# Side-chain chemistry of a minibinder against an ElyC/SanA/YdcF family protein

This site asks a binder to cover hydrophobic patches between helices while satisfying the backbone hydrogen-bonding groups of exposed strand edges. The target is an ElyC/SanA/YdcF family protein from Bacillota, possibly a single domain of it. All structures and binding outcomes here are computed, not measured.

Target sequence: MQSSLADIDISTKSEAEIFALYLKNKYNITDCLLETKSTNCGNNITNTLALLKNLDLKPKSIIFMQDATMQNRMDAGFRKYCPCDTALINYATYKVHFTVQNDKLCLEQNNIWQMWNIDKYIELLMGEIPRLTDNINGYGPQGKDFIAHVDIPQEVHSAYQYLYQHLDIKTRQANSLYATK

Starting binder: FKVKDDDDDEDDEEKRREVLRLVARLLSLILRFLSLDSESEDEEDKGDFDIADAFDEARELALKSKDKDVVVVFFFGFFDGIFSTLIDYYDRN

Co-folded model of the target and the binder:
């Protein structure tokens, strides 16, 4: 199977290609599969599963890692499309907390690769709750049906409502780049 | 003369600080929910944790698994439609 990596400029590589070099150097792992045609979280999951199916790979377990803000939505996507007997193991790639320093909101940073500034990160974080909320506007079965149903604890709903009313943020609505069907 | 501008300004600033602290706590609460953080109370502050550390731990989970066919999937990027994914397959037959 030919990788689509051949068109990558030697001075720039996709994140997956860079990480594949890390794995080769550290573990001598050279047979990783790369998927680079996805355009959103939804088809990222279905393209991954299609790749496994085309190679006749039927994993019993999937351990998967994404940006912390998106991990829950990726889990719900897998629960919609994965065979029900495949075990799903979540492992978000980083941990970060919001703090207040010098009368300003701050992120506790951990050298996180490609981290957005805090304002953009808050917009991304706040956008996830409407997507996970299973109603006509969400990504769940009662809405766009991109993902399986997600149970959102009441305390999370309450936190979102408070933040929505008290933060001047622009939640990313159904963006065509994120809602591909 | 009944002006307490300094007191009013100090009260407003304290209320603003209280709101900021609440906002930080609520944002962190939401983030913990979104990340499906599978905690370790011993890992409260071990220093930096990056994607290479996450892979090392995921690889250890896959190698210790009693399941025969385990896949580790790394989803990268979501900025402006450039996604890449690395998949590592562990077959124990």

The 93-residue binder lays helix 1 across a helical face of the target and helix 2 near target F19 and Y91. Its two strands pair with the target's strands. Substitutions always refer to the binder, and each variant is compared with the incumbent, the best design so far.

## L22R, L26M and V73M

For the L22R/L26M/V73M variant, the predicted strength of binding grows. In helix 1, R22 still lies against target Y162, and M26 keeps the leucine's partners. In strand 1, M73 preserves the backbone pairing and the contacts with target T48 and F64, while also reaching target I62 and F78. Better hydrophobic filling is a plausible reason, though no substitution is tested alone. All three carry forward in the new incumbent.

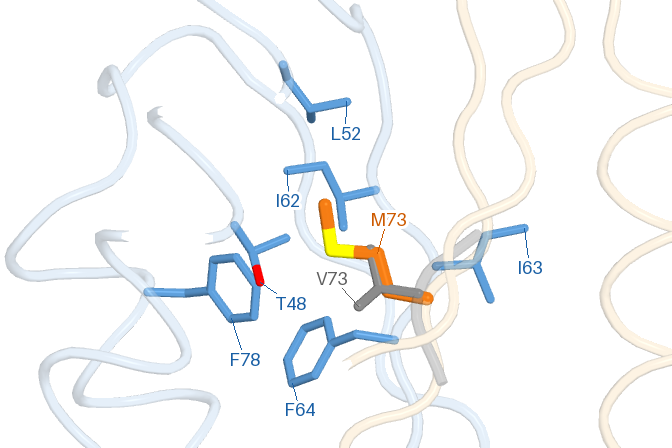
V73M beside target T48, I62, F64 and F78, with the old side chain gray, the new one orange and target residues blue. Dashes in these pictures mark polar contacts in a single prediction; only those that persist from model to model count as bonds in the text.

## G47L, F74Q and F76P

The calculations indicate that G47L, F74Q and F76P together disfavor complex formation. Loop position 47 stays peripheral. In strand 1, Q74 leaves target F19 and T93 to hydrogen-bond with target N44 and Q66, while P76 gives up the ring's contacts with target E15, A16 and F19. Proline lacks a backbone NH and may distort the strand.

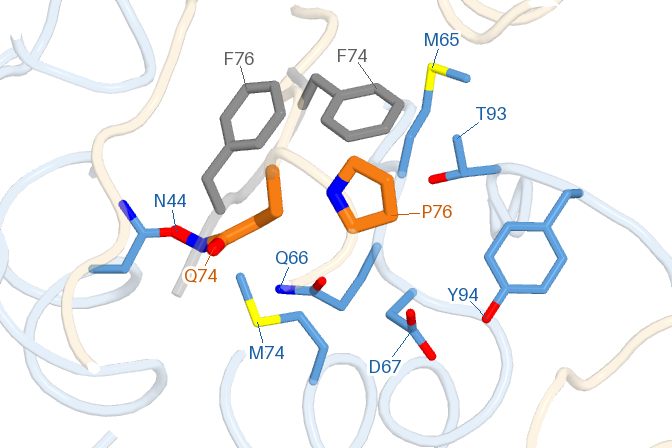
F74Q and F76P with target N44, M65, Q66, D67 and T93.

## F76R and F83L

According to the prediction, F76R with F83L makes the binder worse at holding the target. R76 forms a salt bridge with target D67 but abandons the patch around target F19. In the following loop, L83 keeps its backbone hydrogen bond but loses the ring's packing against target S38, T39 and N44. The ion pair apparently cannot repay the lost surface.

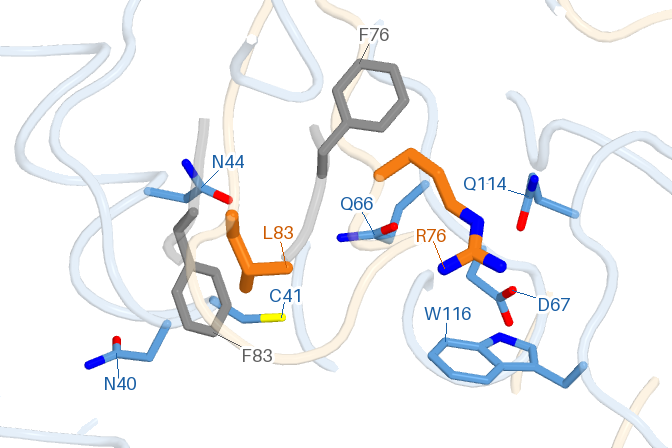
F76R and F83L with target N40, C41, N44 and D67.

## D69N and F76L

With D69N and F76L, the computed strength of binding persists at about the same level. N69 keeps strand 1 paired with target K60 and S61, so the charge seems dispensable. L76 covers target E15, A16 and F19 as phenylalanine does, suggesting that nonpolar bulk matters more here than aromaticity. The incumbent stays.

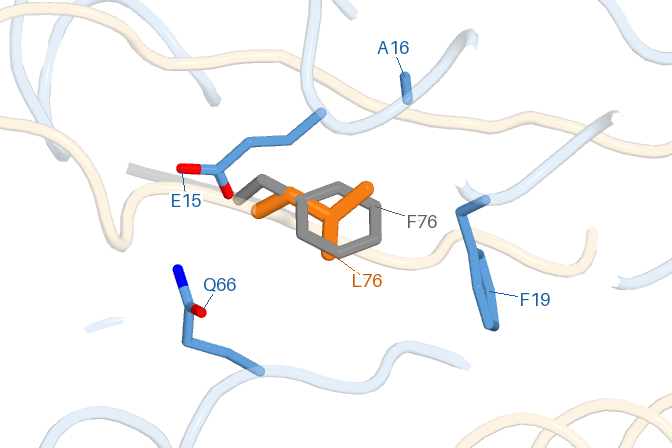
F76L beside target E15, A16 and F19.

## F33L and F76A

The calculations indicate that F33L with F76A disfavors association. Near the end of helix 1, L33 retains target I152 and V156 but no longer reaches target I129, L132 or P153. A76 touches only target E15. Both side chains shrink, and either loss of packing could be responsible.

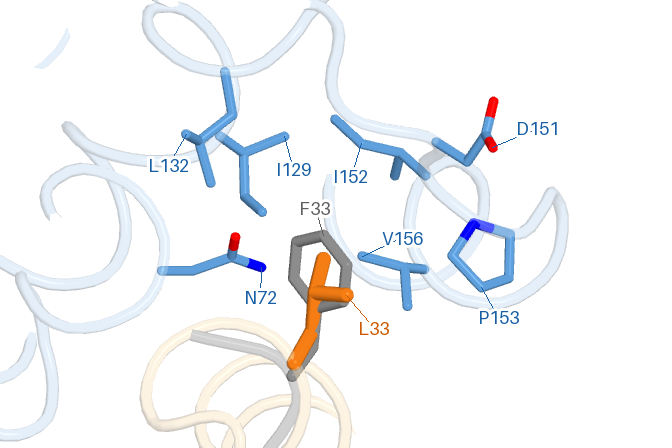
F33L among target I129, L132, I152, P153 and V156.

## E13H, M73Y and F78H

E13H, M73Y and F78H are predicted to make the binder worse at holding the target. H13 removes a likely repulsion from target D103 in helix 1 but finds no stable partner. Y73 loses both the methionine's packing and its backbone pairing, perhaps because a rigid ring fits poorly there. In the loop, H78 keeps target W116 and trades target D67 and L124 for M70.

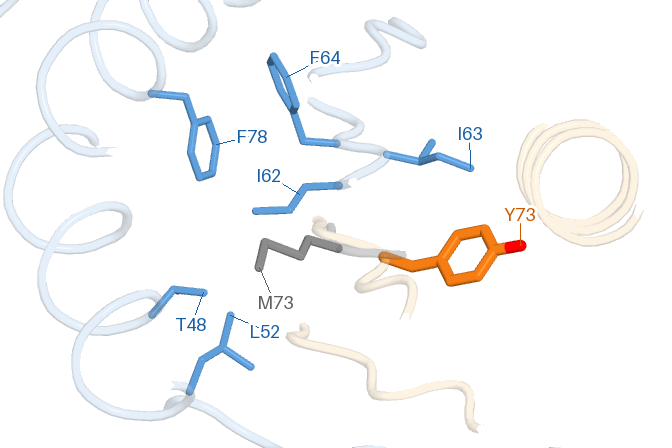
M73Y with target T48, I62, I63, F64 and F78.

## V19L, L34Y and T85Y

For the V19L/L34Y/T85Y variant, the predicted strength of binding shrinks. Helix 1 appears to gain: L19 settles against target H166, and Y34 adds hydrogen bonds to the backbone of target L125 and I129. However, binder L27 and I30 lose packing against those same residues, which suggests crowding. In strand 2, Y85 also forfeits threonine's backbone pairing with target E35 and its hydrogen bonds to target N44 and T48.

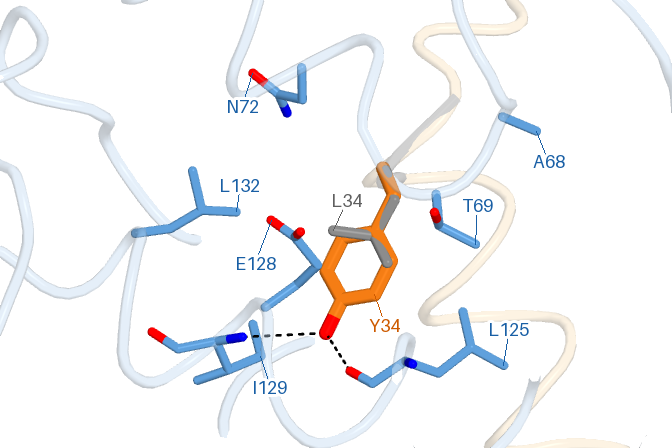
L34Y among target T69, N72, L125, I129 and L132.

## F55L and M73K

In the calculations, F55L with M73K disfavors complex formation. In helix 2, L55 keeps target L23 and picks up Y22, but loses target F19 and M65. K73 retains the strand pairing and hydrogen-bonds to target T48, yet it places a charge beside target F64 and F78, where desolvation is probably costly.

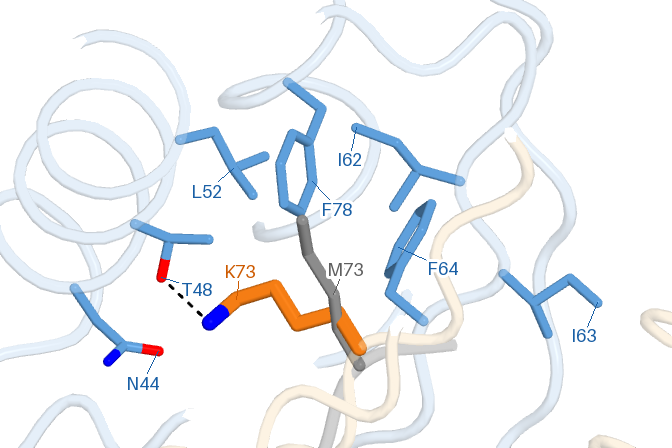
M73K beside target T48, F64 and F78.

## G47N, A62D and F75Y

According to the prediction, G47N, A62D and F75Y leave the binder worse at holding the target. Positions 47 and 62 make little contact before or after. Binder F75 nestles against target N44, I45, T48, Q66, M74 and F78, whereas Y75 loses that packing and its backbone bond to target M65. The pocket may have no room for a hydroxyl.

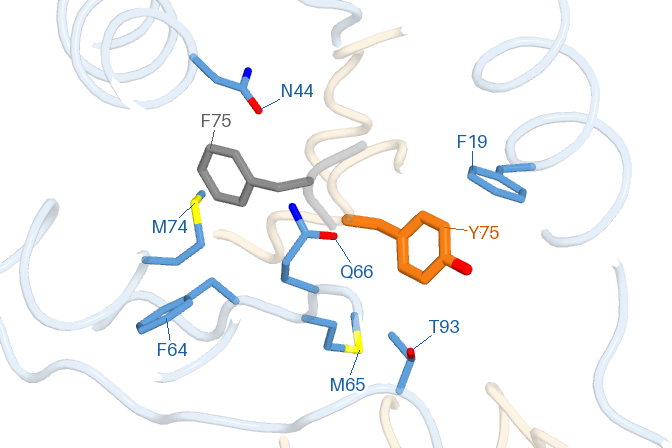
F75Y with target N44, F64, M65, Q66 and M74.

## F33H, R59E and L86R

With F33H, R59E and L86R, the expected strength of binding shrinks. H33 adds a hydrogen bond to target N72 but releases target I129, L132 and I152. In helix 2, E59 largely withdraws from target I29. In strand 2, R86 keeps most of leucine's partners but brings a charge among target F19, L23 and L34. Each change plausibly weakens a hydrophobic contact.

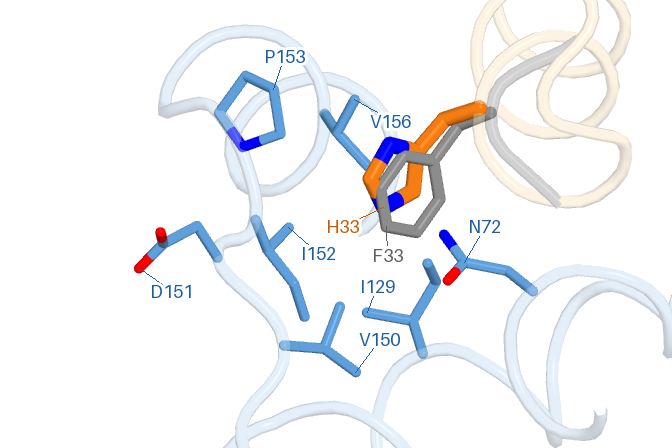
F33H with target N72, I129, I152, P153 and V156.

## L34F, L36R and A62M

The calculations indicate that L34F, L36R and A62M together strongly disfavor complex formation. F34 reaches further, to target I129 and L132, but loses its backbone bond to target N72, while binder L31 comes away from target A68 and T69. Just past helix 1, R36 gives up leucine's packing against target Q71, N72, D75 and N90. M62 remains marginal. As with tyrosine, a ring at 34 may unseat the helix.

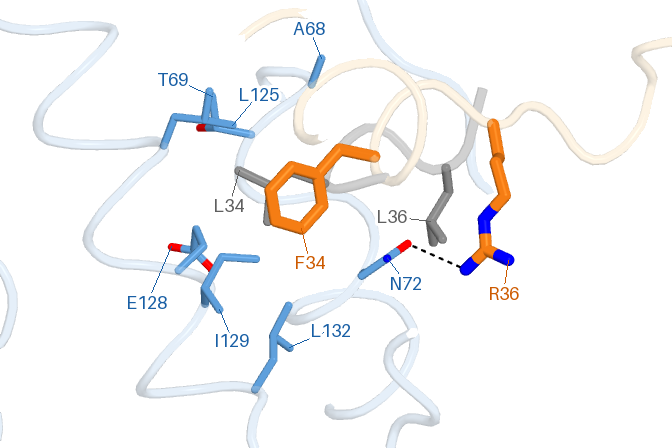
L34F and L36R, with target A68, T69, N72, I129 and L132.

## A24L, L61F and F78L

A24L, L61F and F78L are predicted to make the binder no better or worse at holding the target. L24 adds target L105 to helix 1's contacts, and F61 in helix 2 swaps target Y91 for I63. L78 moves to target Q66, M70 and M74, while binder F79 takes over target D67 and L124. The loop seems able to compensate, and the incumbent stays.

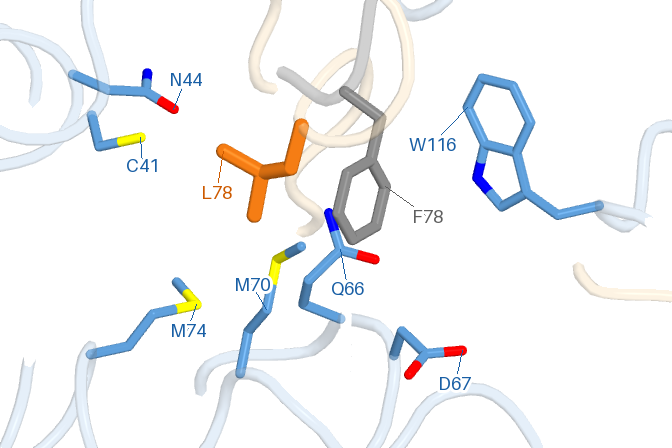
F78L with target Q66, D67, M70, M74 and W116.

## A54K and F74Q

For the A54K/F74Q variant, the predicted strength of binding grows. From helix 2, K54 extends beyond alanine's contact with target T93 to target M65 and Y91, presumably using its hydrocarbon stem. Q74 stays against target F19 and adds hydrogen bonds to target T93 and the M65 backbone. Its different placement alongside G47L and F76P suggests that context matters. Neither substitution can take sole credit, and both join the incumbent.

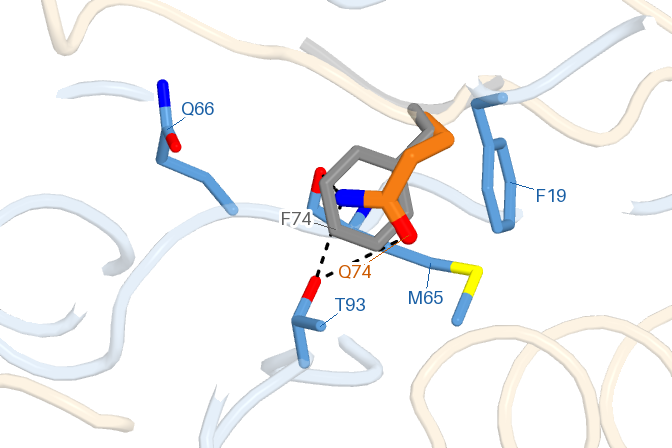
F74Q beside target F19, M65, Q66 and T93.

## F1V and V3I

The calculations indicate that F1V with V3I is roughly neutral toward complex formation. Neither original residue in the N-terminal loop has a lasting contact. V1 now meets target L105, D119 and I122, while I3 only grazes target H166 and L167. The contacts do not explain why this brings no gain, and neither substitution is kept.

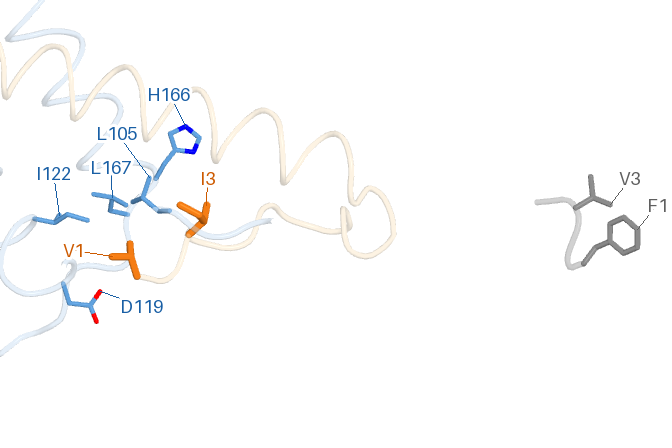
F1V and V3I, with the old binder overlaid on the new pose, near target L105, D119, I122, H166 and L167.

## R21D, I51Q and I82P

According to the prediction, R21D, I51Q and I82P make the binder about equally good at holding the target. Positions 21 and 82 remain at the fringe. In helix 2, Q51 loses target M1 but still rests on target F19 and T93, so a polar tip seems tolerable there. The incumbent stays.

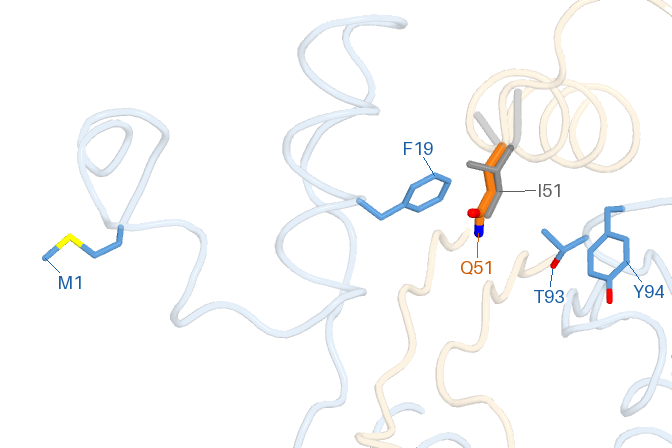
I51Q with target M1, F19, T93 and Y94.

## F33Y and K54R

With F33Y and K54R, the modelled strength of binding persists, essentially unchanged. Y33 loses target I129 but keeps target I152, P153 and V156, and hydrogen-bonds to the target D151 backbone. R54 preserves lysine's packing and adds hydrogen bonds to target Y91 and the A92 backbone, though repulsion from target K95 may offset them. Neither carries forward.

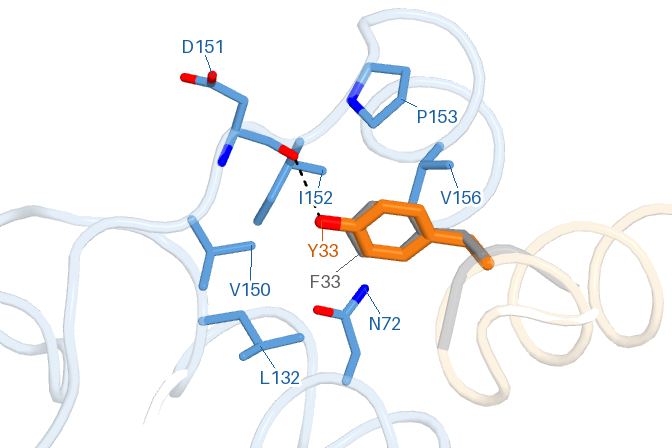
F33Y with target N72, D151, I152, P153 and V156.

## The overall best design

The best design carries L22R, L26M, A54K, V73M and F74Q. It is predicted to bind far better than the starting design, with a confidently modelled interface.

Final binder: FKVKDDDDDEDDEEKRREVLRRVARMLSLILRFLSLDSESEDEEDKGDFDIADKFDEARELALKSKDKDVVVMQFFGFFDGIFSTLIDYYDRN

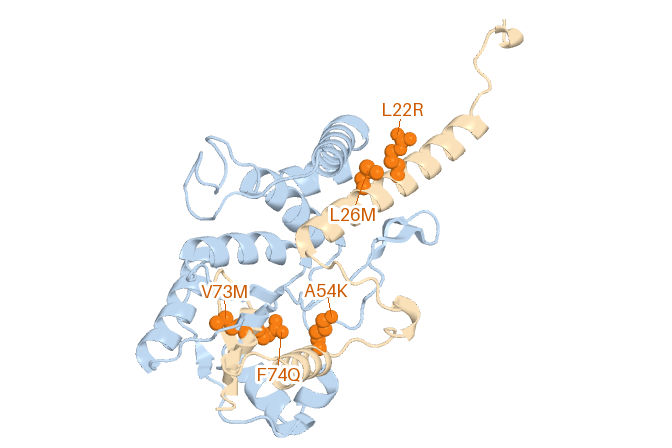
The whole final complex, with the target pale blue, the binder pale orange and side chains that differ from the start as orange spheres.

## What this target wants from a binder

Because the substitutions come in groups, preferences at single positions are inferences. The predictions favor a hydrophobic face on helix 1, with binder M26, L27, I30 and L31 covering the surface around target F98, L125 and L163. Position 33 suits phenylalanine or tyrosine, while 34 and 36 do best as leucine. In helix 2, the models favor a long side chain at 54, lysine or arginine, next to F55.

They also favor intact backbone pairing along both strands, with flexible, nonpolar methionine at 73, glutamine at 74 alongside K54, phenylalanine at 75, and phenylalanine or leucine at 76. Binder F83, T85 and L86 are worth preserving.

The predictions argue against rings at 34 and 73, tyrosine at 75 or 85, charges at 73 or 86, and proline, alanine or arginine at 76. In these models, a new hydrogen bond or salt bridge rarely makes up for lost packing or strand pairing.